The target is CsoR, a bacterial copper-sensing transcriptional repressor: MSEHPSHSEQLPRLNRAAGQIEGIKRMIGEGQYCVDILTQLRAVRSALKTIELSVLETHMKSCLTDRCCTGEKQRDDQITEIMTLLKKYE

The starting design is a 63-residue minibinder: SEDAEAIMNVGKLFLTFILTHDIPPSKADIAYALGEFFLRMGRKNGDDEVARLAQEVVDRFRQ

Folding the sequences together gives this model.
Amino acid sequence: MSEHPSHSEQLPRLNRAAGQIEGIKRMIGEGQYCVDILTQLRAVRSALKTIELSVLETHMKSCLTDRCCTGEKQRDDQITEIMTLLKKYE
Amino acid sequence: SEDAEAIMNVGKLFLTFILTHDIPPSKADIAYALGEFFLRMGRKNGDDEVARLAQEVVDRFRQ
């Protein structure tokens, strides 16, 4: 019986990003300067990228161990799945 | 390029993990596929360290 990896440690980061998004909505509603809005949008994108890469890291490590990944798949399906994910970063 | 730099840093961590841990024989194909991917990406992005680590993984897990 293998243990599924948990991503729950990303929730505080995600909550912070949600707060940043709410801040951006207020900036737009107040008619703030577009460069300031763009700067905050890029900050949120960076924060979400950190979360994304952490989730990817956890998943890739589980694929290299005996732990169960998404679905119980044959070896070829696991390789196809991970390569499909990685191609999004090409 | 920002995404490329981030994925290269992830690649260094995974390639190092593969080279410093016992990879189960059942996962050798996945290790090889990751090595091949990061070798191509390292060369494409001019990252000599990733390319060197990736080549070592490819050589170790070549079928």
């Amino acid at each position: 019986m293998s243990e599924h990896p948990s991503h729950s440690e990303q929730l505080p980061r995600l909550n912070r990003a949600a707060g940043q998004i709410e801040g951006i909505k207020r900036m737009i509603g107040e008619g703030q300067y577009c460069v300031d809005i763009l700067t905050q949008l890029r900050a949120v994108r960076s924060a979400l990228k950190t979360i994304e890469l952490s989730v990817l890291e956890t998943h890739m490590k589980s694929c290299l161990t005996d732990r169960c990944c998404t679905g119980e798949k044959q070896r070829d399906d696991q390789i196809t799945e991970i390569m499909t994910l990685l191609k999004k970063y090409e | 390029s920002e995404d490329a730099e981030a994925i290269m840093n992830v690649g260094k961590l995974f390639l190092t993990f593969i080279l410093t841990h016992d990879i189960p024989p059942s996962k050798a194909d996945i290790a090889y596929a990751l090595g091949e991917f990061f070798l191509r990406m390292g060369r494409k992005n001019g990252d000599d360290e990733v390319a060197r680590l990736a080549q070592e993984v490819v050589d170790r897990f070549r079928q």

The site is a mostly helical stretch of CsoR, where hydrophobic residues such as M60, L64, I79 and L86 lie among charged ones such as E57, R75 and E90. The binder meets it with its first two helices. Below, residues numbered 49 or higher belong to the target, and lower numbers to the binder. All structures and binding outcomes here are computed predictions, with no assay behind them.

Each mutant is built on the running best, initially the starting design, and its replacements carry forward only if it ranks higher.

L13, on the binder's first helix, only grazes the target's E57. Does L13I help or hurt?

Prediction: Neither. Isoleucine sits more snugly against E57, but one hydrocarbon offers an acidic residue much the same chemistry as another.

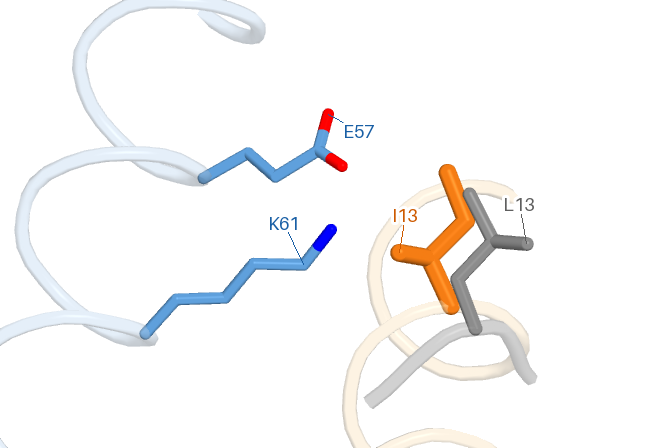
L13I beside E57 and K61, with the old side chain gray, the new one orange and target residues blue. The close-ups each come from a single predicted structure, whose polar contacts are dashed; some don't hold up in repeat predictions, and the text doesn't count them.

F37, on the second helix, rests against the target's M83 and L86. Is F37I worse at binding than the running best?

Prediction: Yes, it is worse. The mutant cannot be placed reliably on the target, so there are no contacts to explain the loss.

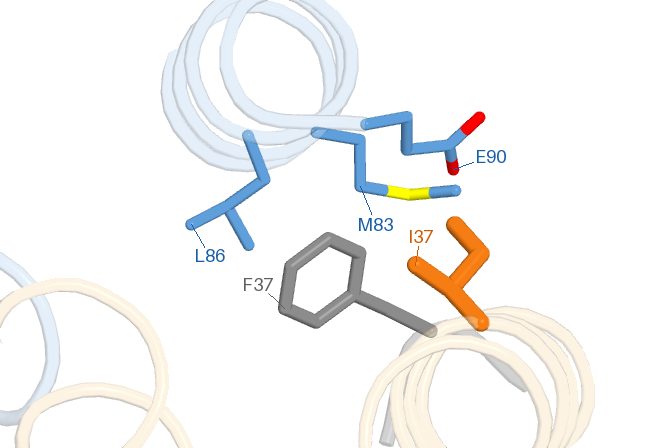
F37I with target residues M83, L86 and E90.

V10, on the first helix, touches the target's L53. Assume V10I is introduced. Is binding predicted to drop?

Prediction: No, it stays level. Isoleucine meets the same leucine, and its extra carbon seems to add little.

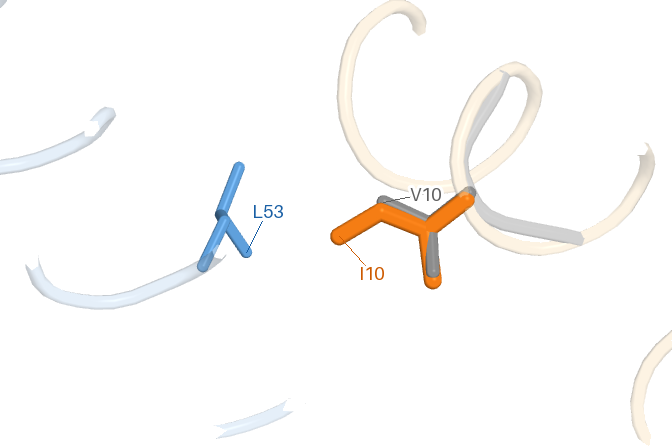
V10I next to the target's L53.

F14, on the first helix, lies against the target's E57, M60 and K61. Does F14I help or hurt?

Prediction: It helps greatly, and this mutant becomes the running best. Isoleucine keeps those partners, while the binder's L13 settles against E57 and L34 reaches M83, though F38 leaves M60. A more compact hydrophobic side chain may let both helices seat better.

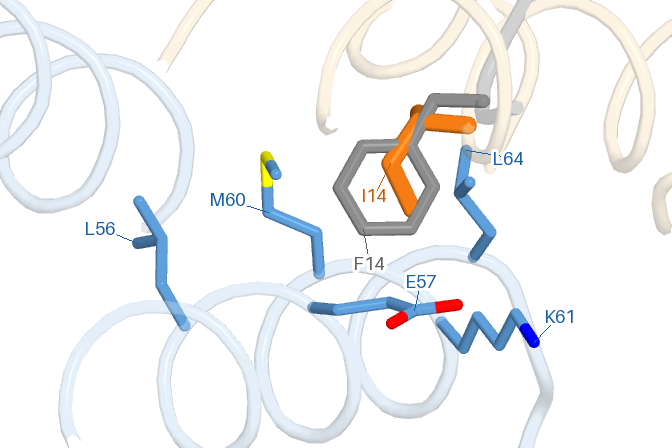
F14I among target residues L56, E57, M60, K61 and L64.

A4, on the first helix, brushes the target's Y89, and D29, on the second, forms a salt bridge with R75. Is the mutant with A4V and D29F a worse binder than the running best?

Prediction: No, it is equivalent. V4 finds no lasting partner, while F29 lies across R75, Q78 and I79. That packing may offset the lost salt bridge and the withdrawal of the binder's I30 from Q78 and I79.

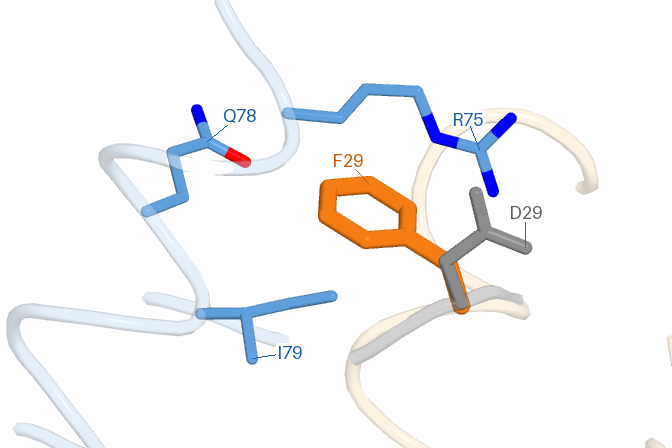
D29F with target residues R75, Q78 and I79.

A31, on the second helix, lightly touches the target's L64. Suppose we introduce A31W. Is binding expected to drop?

Prediction: Yes, sharply. No dependable bound arrangement emerges. A plausible reading is that tryptophan's large rings cannot fit where alanine's methyl group sits.

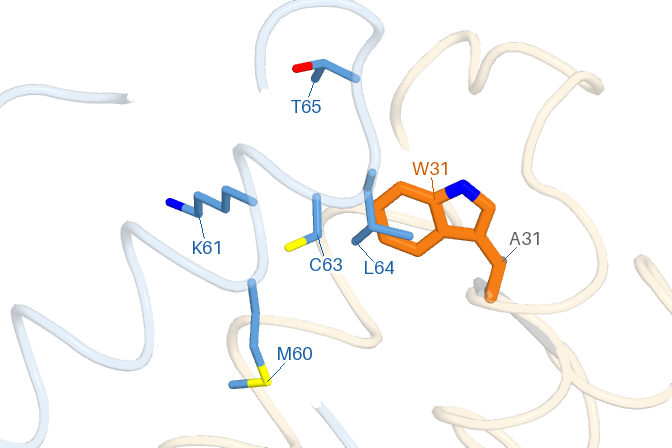
A31W laid onto the earlier design's pose, near target residues M60, K61, C63, L64 and T65.

The binder's V10 now contacts both L53 and E57. Does V10F help or hurt?

Prediction: Neither. Phenylalanine keeps E57 and trades L53 for L56, while the binder's I14 loses M60 and K61. The ring appears to redistribute packing without improving it.

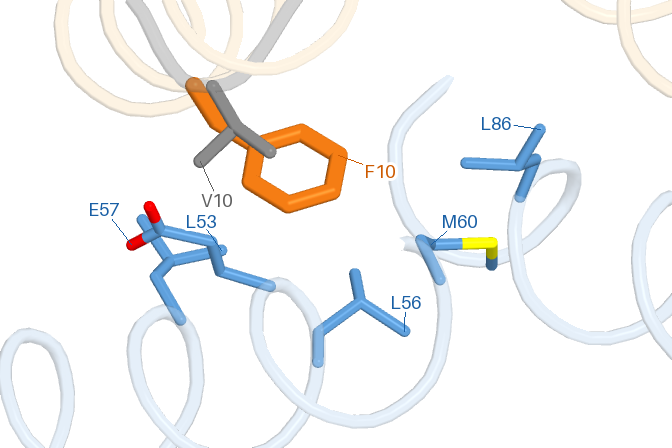
V10F among target residues L53, L56, E57, M60 and L86.

In the running best, L13 leans on the target's E57. Is L13R worse at binding?

Prediction: No, it is better, and R13 joins I14 in the running best. Arginine preserves the packing and adds a salt bridge to E57. Its positive tip is the likely advantage, since neither leucine nor isoleucine can complement the glutamate's charge.

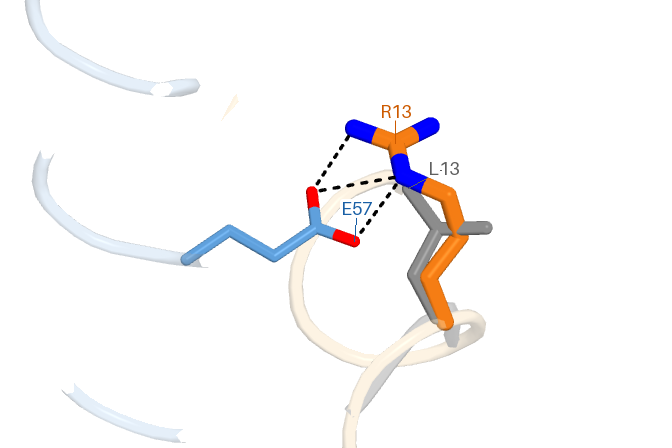
L13R beside the target's E57.

F17, on the first helix, touches K61, L64 and T65, while I30, on the second, touches C63, L64 and I79. Assume F17W and I30M are introduced together. Does predicted binding fall?

Prediction: No, it holds steady. Tryptophan keeps the same partners, and methionine adds Q78 and I82. The binder's K27 and D29 give up some packing, which may cancel any benefit.

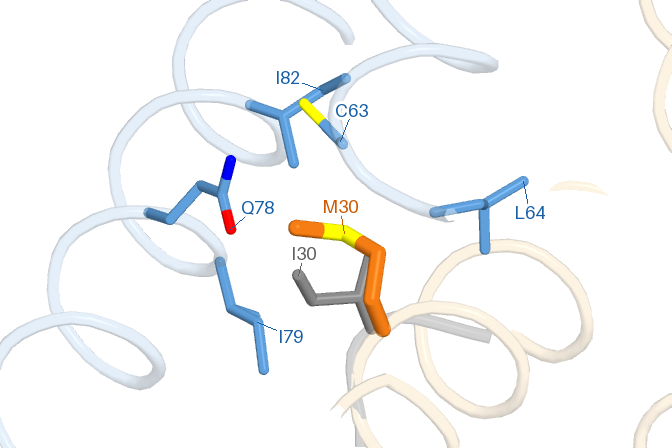
I30M with target residues C63, L64, Q78, I79 and I82.

The binder's F37 now lies against L86 and E90. Does F37V help or hurt?

Prediction: Neither. Valine touches M83 and L86, while the binder's F38 reaches L86 and M41 reaches Y89, perhaps compensating for the missing ring. The contacts do not explain why isoleucine fares worse here, though that replacement is made in a different background.

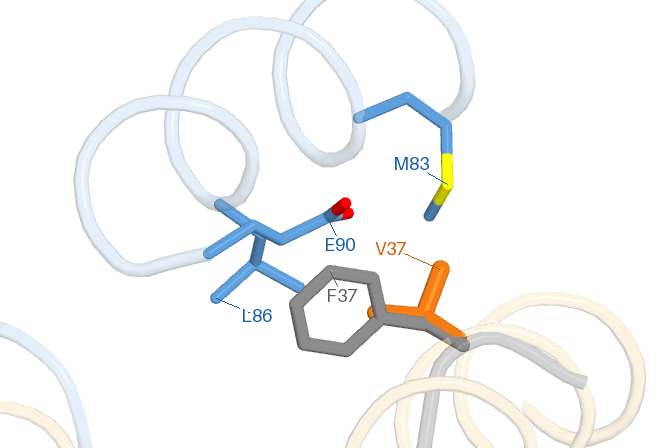
F37V near target residues M83, L86 and E90.

K27, early in the second helix, contacts C63 and L64 and hydrogen-bonds to Q78. Is K27V a worse binder than the running best?

Prediction: No, it is comparable. Valine touches L64 and C68, and the binder's loop residue P24 meets D66. The hydrogen bond to Q78 appears dispensable.

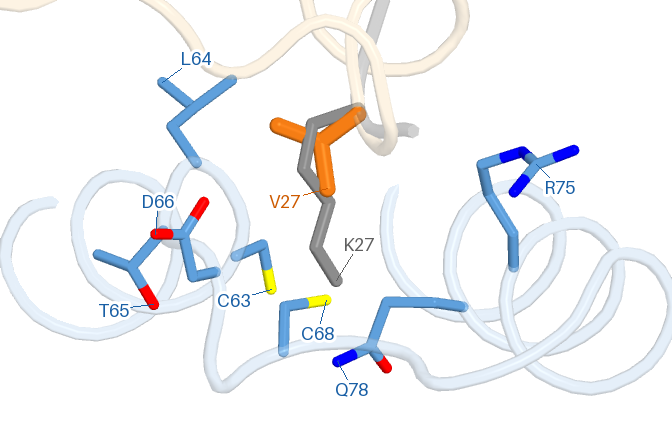
K27V with target residues including C63, L64, C68 and Q78.

The binder's I14 nestles against M60, K61 and L64. Suppose I14E is introduced. Is binding predicted to drop?

Prediction: Yes, it drops. Glutamate touches E57 and M60 but loses K61 and L64. It probably pays both for placing a charge against a hydrophobic surface and for approaching E57, which is also negative.

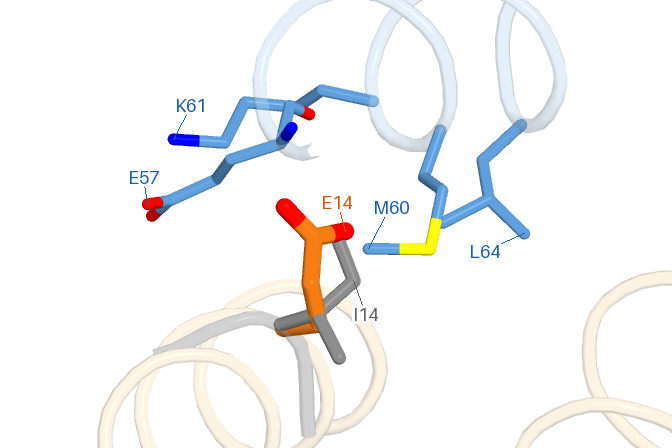
I14E among target residues E57, M60, K61 and L64.

The binder's K27 contacts C63, L64 and Q78, while D29 bridges to R75, touches I79 and sits near the like-charged D76. Does combining K27A with D29L help or hurt?

Prediction: Neither. Alanine keeps L64, leucine only skims I79, and the binder's S26 gains a hydrogen bond to D66. That bond and relief from D76 repulsion may balance the lost interactions.

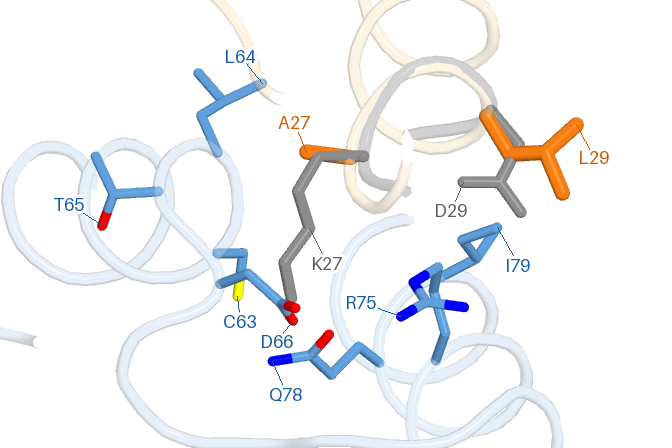
K27A and D29L with target residues including L64, D66, R75 and I79.

M41, on the second helix, rests on the target's E90. Is M41Q worse at binding than the running best?

Prediction: No, it is equivalent. Glutamine makes the same contact, suggesting that a polar side chain of similar length serves equally well.

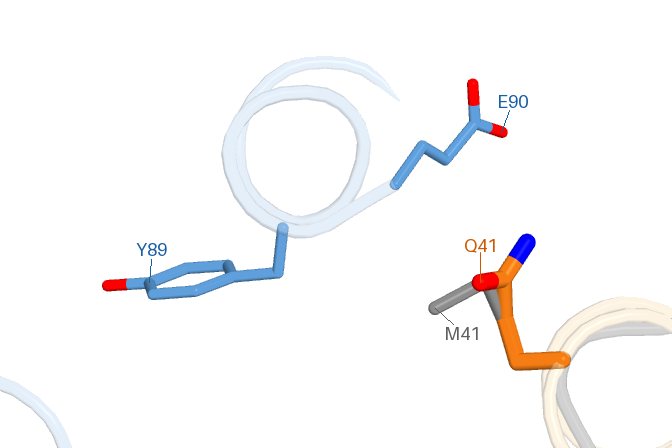
M41Q beside target residues Y89 and E90.

The binder's K27 lies along C63 and L64 and donates a hydrogen bond to Q78. Assume K27R is introduced. Is binding expected to weaken?

Prediction: No, it stays level. Arginine retains L64 and Q78 and hydrogen-bonds to the backbone of C63. An added hydrogen bond often buys little when it replaces one to water, which may be the case here.

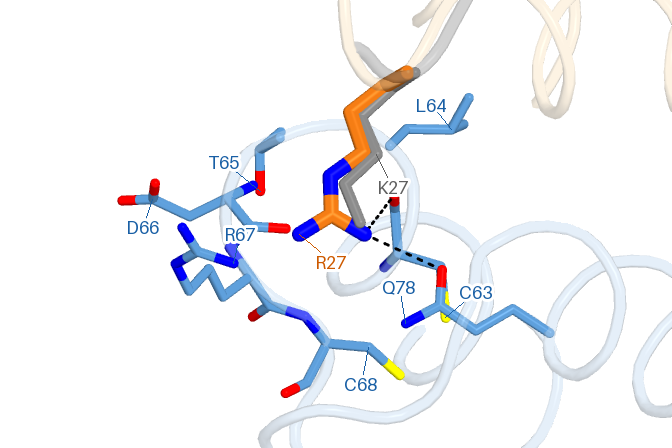
K27R with target residues including C63, L64 and Q78.

The binder's I14 contacts M60, K61 and L64, and D29 pairs with R75 beside I79 and D76. Do I14N and D29W together help or hurt?

Prediction: They hurt badly. Asparagine keeps only M60, while tryptophan touches R75 and I79 without a salt bridge. Packing also thins elsewhere on the second helix. Given I14E, losing the hydrophobic residue at 14 is a likely contributor, but the two effects cannot be separated.

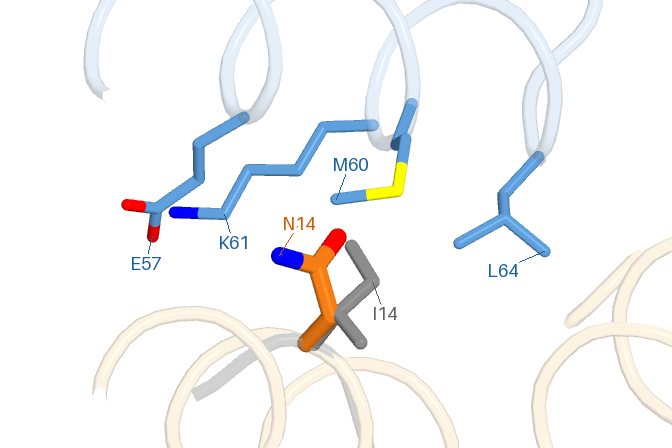
I14N among target residues E57, M60, K61 and L64.

R40, on the second helix, forms a salt bridge with the target's E90. Is R40K a worse binder than the running best?

Prediction: No, it is about the same. Lysine maintains the bridge, so either positive side chain seems to suffice.

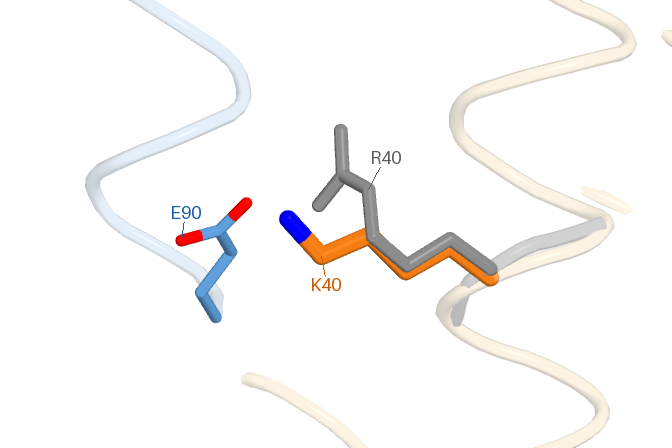
R40K next to the target's E90.

On the first helix, E2 grazes the target's K49, and R13 bridges to E57. Suppose E2D and R13M are both introduced. Does predicted binding drop?

Prediction: Yes, it falls. D2 has no stable contact, and methionine touches E57 without pairing with its charge. The missing salt bridge is the likelier cause, consistent with L13R, although E2D is not tested alone.

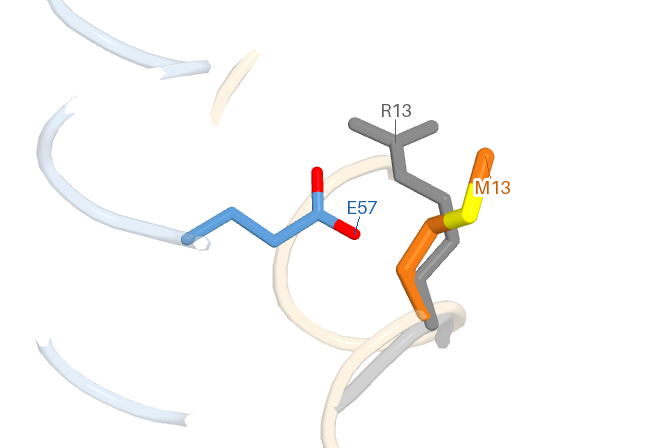
R13M beside the target's E57.

The binder's D29 bridges to R75 and touches I79, close to the negative D76, while I30 contacts C63, L64 and I79. Do D29K and I30L together help or hurt?

Prediction: They help, and both enter the running best. Lysine keeps I79 and forms salt bridges with E72 and D76. Leucine retains isoleucine's partners and adds I82, while the binder's S26 meets R75. Turning repulsion into attraction and extending the packing could each contribute, and neither replacement can be credited alone.

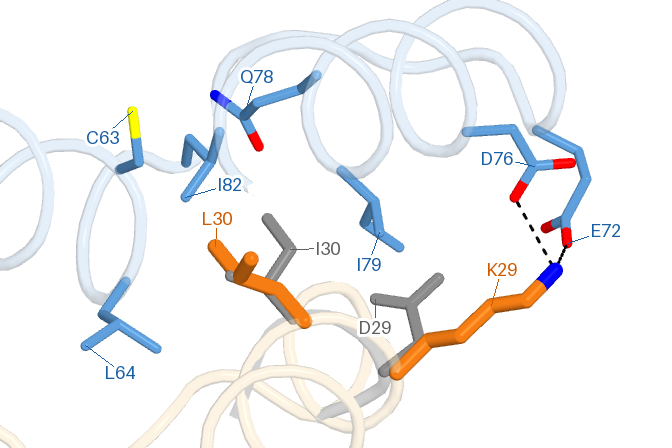
D29K and I30L with target residues including L64, E72, D76, I79 and I82.

The best design overall carries L13R, F14I, D29K and I30L. It has a confidently modelled interface and ranks far above the start in predicted binding.

Its sequence is: SEDAEAIMNVGKRILTFILTHDIPPSKAKLAYALGEFFLRMGRKNGDDEVARLAQEVVDRFRQ

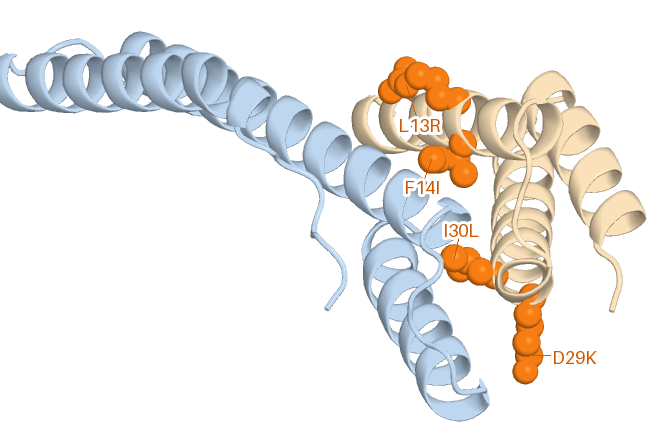
The whole final complex, with the target pale blue, the binder pale orange and side chains that differ from the start as orange spheres.

What does CsoR want from a binder? The predictions favor a closely fitted hydrophobic center with complementary charges around it. Position 14 gives the clearest lesson: against the target's M60 and K61, compact, hydrophobic isoleucine outranks both phenylalanine and glutamate. The binder's F17, I18, L30 and L34 surround the target's L64, with L30 also reaching I79 and I82, and F37 covers L86.

Around that center, the favored design offers positive side chains to the target's acids: R13 to E57, K29 (tested together with L30) to E72 and D76, and arginine or lysine at 40 to E90. Binder positions 10, 27 and 41 tolerate the replacements tried, while 37 gives mixed results. The predictions argue against an acidic residue at 14, probably against other polar residues there or an uncharged one at 13, and strongly against the bulk of tryptophan at 31.